# Fitting a helical minibinder to a FeoA-like domain

A surface that mixes nonpolar side chains with arginines poses a chemical problem: a binder must shield the former from water while leaving the charges solvated or paired. Here that surface belongs to the ferrous iron transporter FeoA-like domain-containing protein of Bilophila, and the binder has 85 residues.

Target sequence: MIRRLHHLRNGQSGFVIAIAAAGERAQRLRDMGLLPGVGITVMGRSPMGDLLSLRVMGTTLALRVADAEDVTVSTDD

Starting binder: NRIKRLTRAVAEDTRPVLEIAESTDPAEIEGYPEDAERLERSKRRLREEIGRLPPEDRELVEEMLRIAERTYEAAKRAYERVEAQ

Predicted starting complex, target first:
């Protein structure tokens, strides 16, 4: 399936197909490792629900749900 | 699944072109013609199949293709600057 990253469930994996943001915001997402073709896994969410914990290339990072809305993934399902 | 393979191919082909678009190193930029041609082929193949997707999925794939095209153009500008010098 093709979905925005914030819709993935905990434990779900896929690969990045696009980042919809532009300019500096898009660059910051890429600098964190969110690049086309990169594999990702959703590890969990913060208690307030405003952050996603992601596994990306062996590293765990925290991403705001609002930023995850700009990331499009193809799920492994 | 053919659509999944084609979207992965476009994503994977976009990455080296994006590296060129963001690079200031002439050696990295020299790869533009081959990387750009590869991306163009994978974009074309995906476009041929996009009409078979559900409307929701089609919208996201079209966004992916627009982003890939902007990446291609940015890398082209980087390549042209290096050649002009």
């Amino acid at each position: 399936m093709i979905r925005r990253l914030h819709h993935l469930r905990n434990g779900q994996s896929g690969f990045v197909i696009a980042i919809a943001a532009a300019g500096e915001r898009a660059q910051r997402l890429r600098d964190m490792g969110l690049l086309p073709g990169v594999g990702i896994t959703v590890m969990g969410r913060s208690p307030m629900g405003d952050l996603l914990s992601l596994r990306v290339m062996g590293t765990t990072l925290a991403l705001r749900v609002a930023d995850a809305e700009d990331v499009t993934v193809s799920t492994d399902d | 699944n053919r659509i999944k393979r084609l979207t992965r191919a476009v994503a994977e082909d976009t990455r080296p072109v994006l590296e060129i678009a963001e690079s200031t190193d002439p050696a990295e930029i020299e790869g533009y013609p081959e990387d750009a041609e590869r991306l163009e082929r994978s974009k074309r193949r995906l476009r041929e199949e996009i009409g078979r997707l559900p409307p929701e999925d089609r919208e996201l794939v079209e966004e992916m293709l627009r982003i890939a095209e902007r990446t291609y153009e940015a890398a082209k500008r980087a390549y042209e600057r290096v050649e002009a010098q």

All structures and binding outcomes below are computed, not measured.

Initially, binder helix 1 lies against target Phe15, Pro36 and Arg30, while helix 3 meets target Ile2, Arg3, Arg4 and Ile17. Each trial modifies the best design so far and is compared with it. Replacements carry forward only where stated, and residues belong to the binder unless labelled as the target's.

## 1. Leu60→Lys

Leu60, in helix 3, rests against target Ile2, Arg3 and Thr72. With lysine here, predicted affinity falls sharply. No reliable bound arrangement emerges, probably because lysine gives up nonpolar packing and brings positive charge close to target arginines.

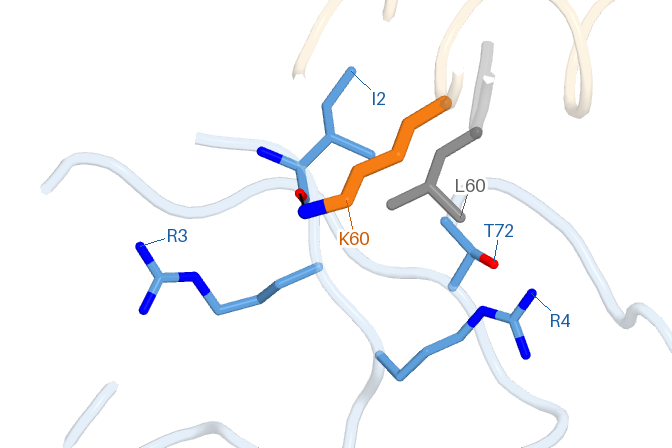
Leu60→Lys, with the old side chain gray, the new one orange, and target Ile2, Arg3, Arg4 and Thr72 blue. Here and below, any dashes link polar atoms that lie close in one sampled model; a bond that most other predictions lack is treated as absent in the text.

## 2. Pro16→Ala

Pro16, in helix 1, makes no consistent contact with the target. The predicted effect of alanine is favorable, and it is kept. Ala16 also stays out of the interface, while Arg15 gains packing against target Pro36 and Thr14 loses it. Restoring the backbone NH that proline lacks may steady the helix.

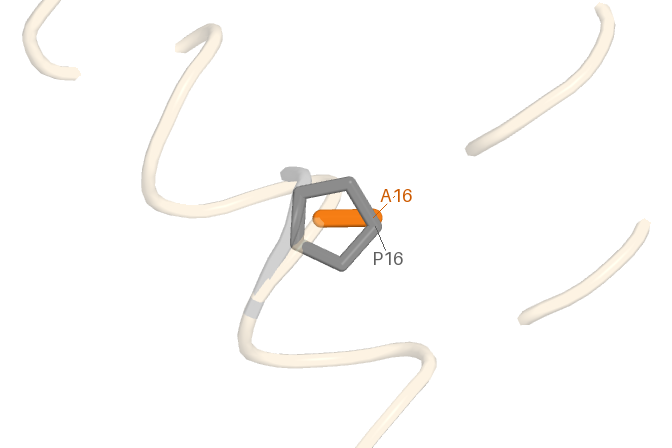
Pro16→Ala, with no target residue near enough to draw.

## 3. Val61→Leu + Glu63→Ala

In helix 3, Val61 grazes target Ile2, and Glu63 forms a salt bridge with target Arg4. The pair of replacements is predicted to weaken binding greatly. The binder's placement becomes uncertain. Losing the carboxylate is a plausible cause, although the larger leucine may contribute.

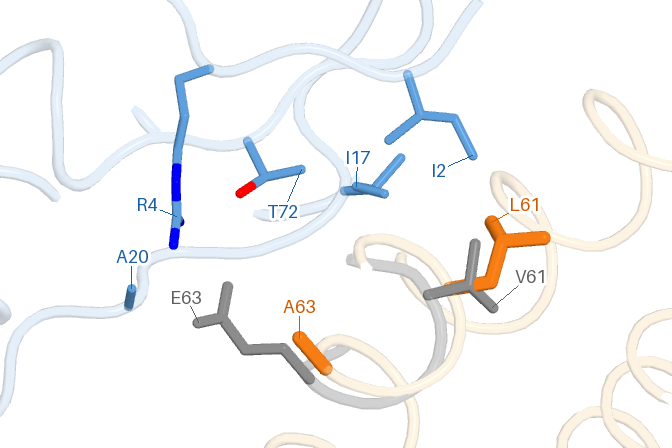
Val61→Leu + Glu63→Ala, overlaid on the earlier complex near target Ile2, Arg4 and Ile17.

## 4. Ala11→Ile + Leu60→Tyr

Ala11, in helix 1, touches target Pro36; Leu60 meets target Ile2, Arg3, Arg4 and Thr72. With both enlarged, the binder is expected to hold the target far less firmly. No dependable complex is found. Either side chain could crowd a close fit.

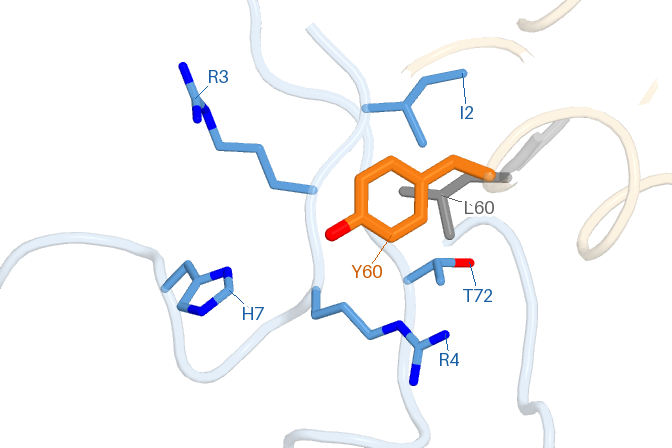
Leu60→Tyr among target Ile2, Arg3, Arg4 and Thr72.

## 5. Arg15→Gly + Leu18→Val

Along helix 1, Arg15 lies on target Leu35 and Pro36, and Leu18 on target Arg30. Introducing glycine and valine is predicted to lower binding steeply. The new contacts cannot be assigned. Both replacements remove packing surface and favor a helix less, which may explain the loss.

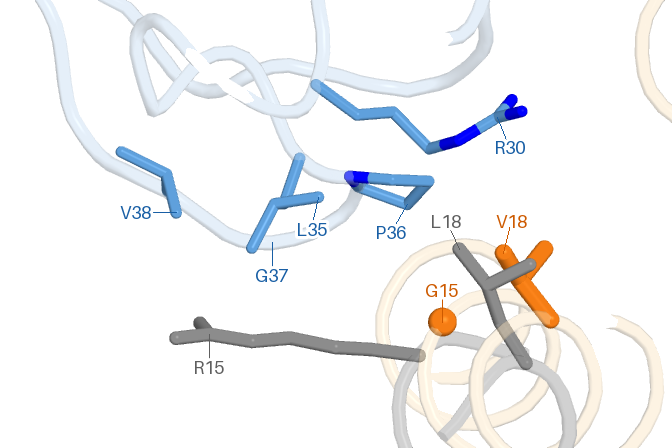
Arg15→Gly + Leu18→Val beside target Arg30, Leu35 and Pro36.

## 6. Glu22→Asp + Glu63→Lys

Glu22, in helix 1, pairs with target Arg30, as Glu63 does with target Arg4. The double replacement greatly weakens modelled binding, leaving no well-defined interface. Lysine probably repels the arginine that glutamate attracted, and the shorter aspartate may struggle to reach its partner.

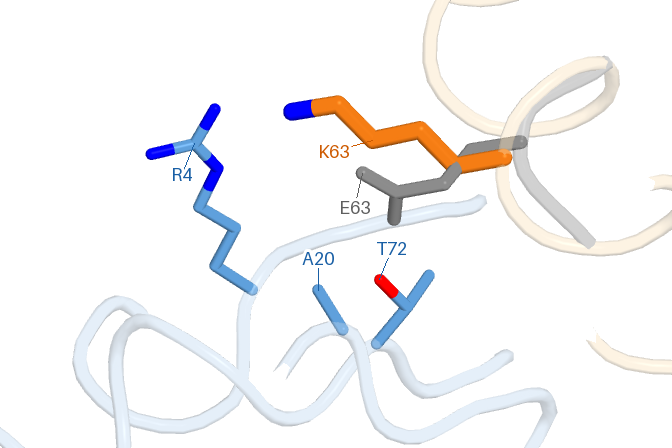
Glu63→Lys near target Arg4, Ala20 and Thr72.

## 7. Ala11→Leu + Met64→Gln

Ala11 sits against target Pro36, and Met64, in helix 3, covers target Ile17 and Ala18. With these replacements, computed affinity drops sharply. The binder finds no convincing position. Leucine may be too bulky, or glutamine's amide poorly suited to a nonpolar patch.

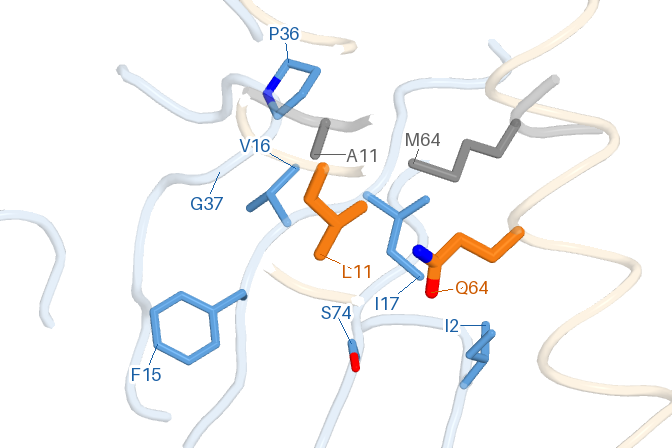
Ala11→Leu + Met64→Gln with target Phe15, Ile17 and Pro36.

## 8. Arg8→Glu + Leu18→Ala

In helix 1, Arg8 leans on target Phe15 and Leu18 on target Arg30. The predicted effect is strongly unfavorable, and the bound geometry is unresolved. Glutamate may suit an aromatic ring less well than arginine does, and alanine has little of leucine's reach.

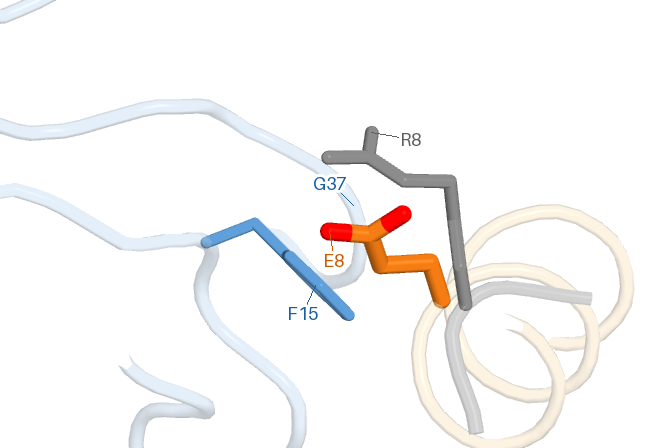
Arg8→Glu, superimposed on the earlier complex beside target Phe15 and Gly37.

## 9. Leu18→Tyr + Asp57→Tyr

Leu18 contacts target Arg30; Asp57, in helix 3, touches target Ile2 and forms a salt bridge with target Arg3. The two tyrosines are predicted to weaken binding severely. No trustworthy arrangement results. The missing negative charge, the added bulk, or both could be responsible.

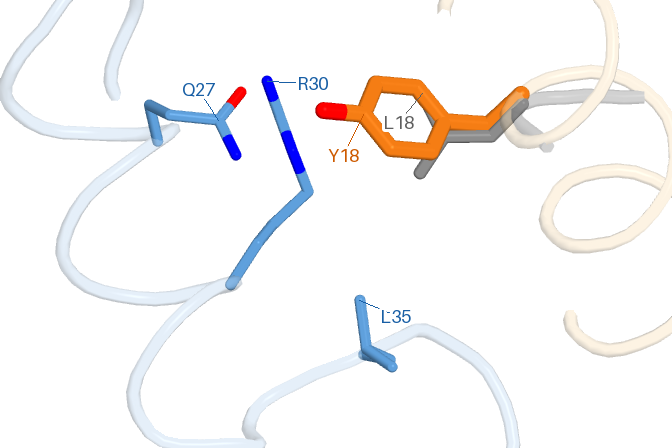
Leu18→Tyr, overlaid on the earlier complex near target Gln27, Arg30 and Leu35.

## 10. Lys4→Ala + Arg15→Trp

Lys4, in helix 1, touches target Phe15 and hydrogen-bonds to the backbone of target Thr75 and Asp76. Arg15 covers target Leu35 and Pro36. With both replaced, the modelled binder holds far less firmly, and its position is uncertain. Alanine cannot supply lysine's hydrogen bonds, and rigid tryptophan may fit poorly where arginine can bend.

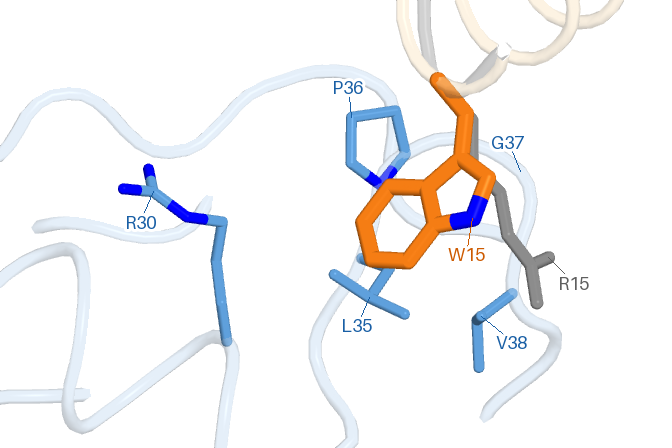
Arg15→Trp, superimposed on the earlier complex by target Leu35, Pro36 and Gly37.

## 11. Val17→Ala + Met64→Ala

Val17, in helix 1, has no lasting target contact, whereas Met64 lies on target Ile17 and Ala18. Introducing both alanines is predicted to raise binding greatly, and both are kept.

Ala17 remains outside the interface, and Ala64 still touches target Ile17. Thr14 and Leu18 gain contact with target Pro36, and Asp57 hydrogen-bonds to the backbone of target Ile2. A smaller residue 64 may let the binder seat better, while Ala17 may stabilize its helix; the trial cannot separate these effects.

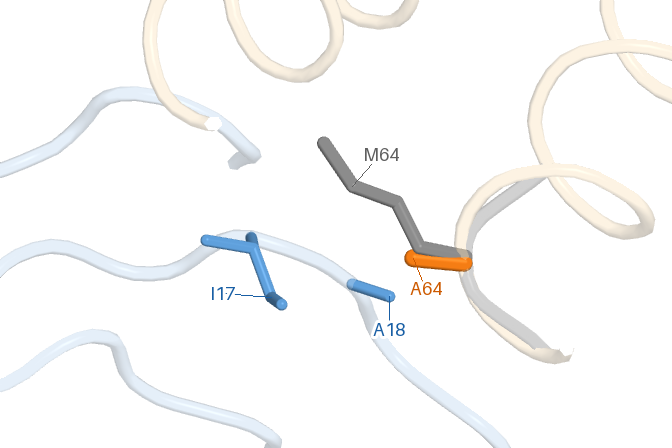
Met64→Ala beside target Ile17 and Ala18.

## 12. Glu12→Ile + Leu18→Val

In helix 1, Glu12 just brushes target Gly37, and Leu18 spans target Arg30 and Pro36. This combination weakens predicted binding. Ile12 reaches target Phe15, but Val18 retains only target Arg30. Lys4 leaves target Phe15 and trades its backbone hydrogen bond to target Asp76 for a salt bridge, while Arg15 loses target Leu35. The helix may be seated less well overall.

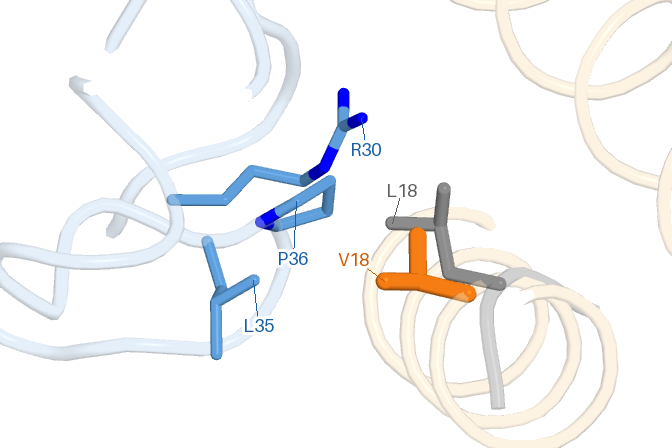
Leu18→Val with target Arg30, Leu35 and Pro36.

## 13. Thr7→Ile + Lys43→Met

Thr7, in helix 1, touches target Ile17; Lys43, in helix 2, has no regular partner on the target. With these replacements, predicted affinity rises, and both carry forward. Ile7 contacts target Phe15 as well as Ile17, while Met43 stays out of the interface. Exchanging a hydroxyl for hydrocarbon plausibly suits this nonpolar patch, although an indirect contribution from Met43 remains possible.

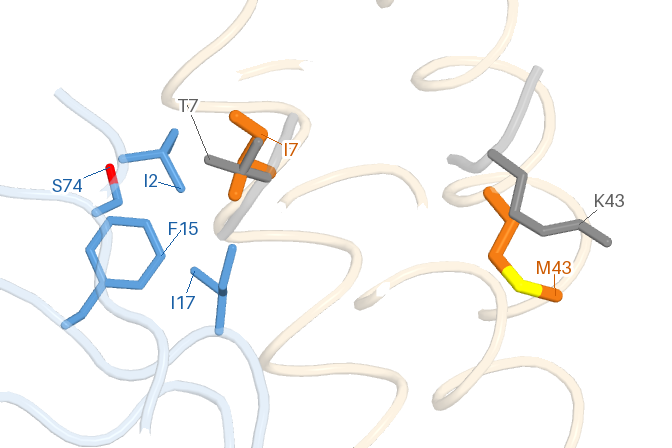
Thr7→Ile + Lys43→Met, shown with target Ile2, Phe15, Ile17 and Ser74.

## 14. Leu60→Phe + Ile67→Met

In helix 3, Leu60 meets target Ile2, Arg3 and Thr72, and Ile67 meets target Ala20. The altered binder is expected to hold the target less firmly. Phe60 exchanges target Arg3 for Arg4, and Met67 moves to target Ala18 and Pro36. Glu63 gains a hydrogen bond to target Thr72, but Lys4, Arg15 and Val61 lose contacts, suggesting that the new shapes shift the whole interface.

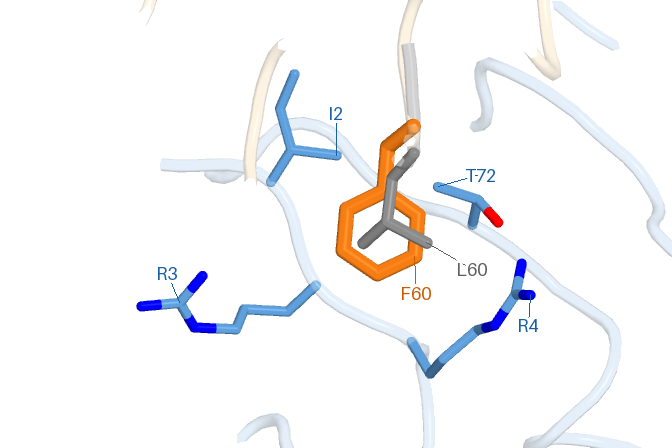
Leu60→Phe among target Ile2, Arg3, Arg4 and Thr72.

## 15. Asp57→Thr + Ala64→Val

Asp57 touches target Met1 and Ile2 and pairs with target Arg3; Ala64 rests on target Ile17. Introducing threonine and valine is predicted to lower binding sharply. No credible complex emerges. Threonine cannot form the salt bridge. Since the larger methionine is accommodated at 64 in earlier designs, any penalty from valine may reflect its branching near the backbone more than its size.

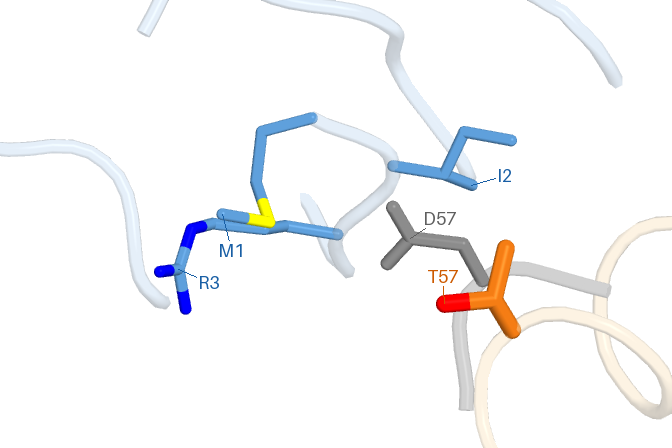
Asp57→Thr beside target Met1, Ile2 and Arg3.

## 16. Arg8→Ile + Leu18→Trp

Arg8 lies against target Phe15, and Leu18 against target Arg30. Replacing both greatly weakens computed binding. The new side chains keep those partners, and Ala11 gains target Ile17. However, Ile7 loses target Phe15, and Lys4 loses its backbone hydrogen bonds to target Thr75 and Asp76, gaining a salt bridge to the latter. The replacements may displace the start of helix 1.

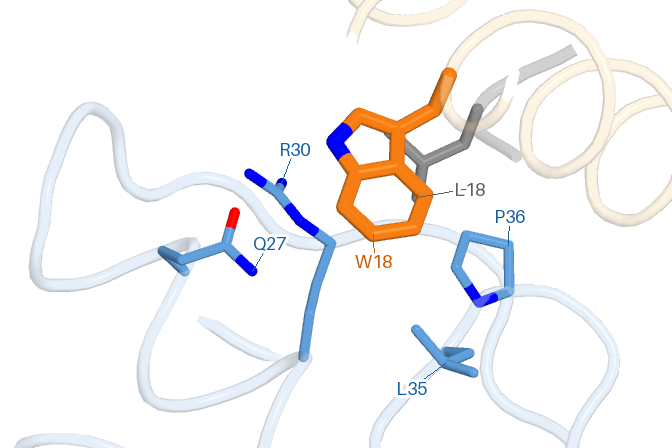
Leu18→Trp near target Gln27, Arg30, Leu35 and Pro36.

## What this target wants from a binder

The best design overall comes from trial 13 and carries Thr7→Ile + Pro16→Ala + Val17→Ala + Lys43→Met + Met64→Ala. It is predicted to bind far better than the starting design, with a confidently modelled interface.

Final binder: NRIKRLIRAVAEDTRAALEIAESTDPAEIEGYPEDAERLERSMRRLREEIGRLPPEDRELVEEALRIAERTYEAAKRAYERVEAQ

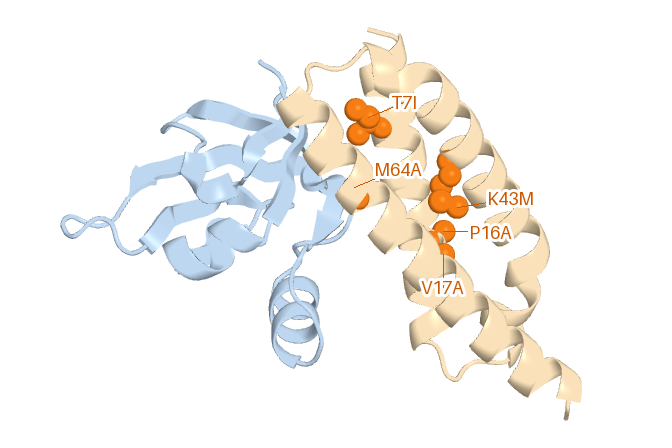
The final complex, with the target pale blue, the binder pale orange and side chains that differ from the start as orange spheres.

The predictions favor acidic side chains opposite the target's arginines: Glu22 for target Arg30, Asp57 for target Arg3 and Glu63 for target Arg4. They also favor keeping Lys4 to hydrogen-bond with the target backbone, Arg8 against target Phe15, and Arg15 across target Leu35 and Pro36.

For nonpolar packing, they favor medium aliphatic side chains: Ile7 on target Phe15 and Ile17, Leu18 along target Arg30, Leu60 beside target Ile2, and Ile67 on target Ala20. Alanine appears to suit interface positions 11 and 64, as well as positions 16 and 17, where it probably supports the helix.

The predictions disfavor lysine at 60, and also variants that remove or reverse the interface's acidic charges, place aromatic rings at 18 or 60, shorten Leu18 or enlarge Ala11. Only Leu60→Lys and Pro16→Ala are tested alone, so the other preferences are inferences from paired replacements.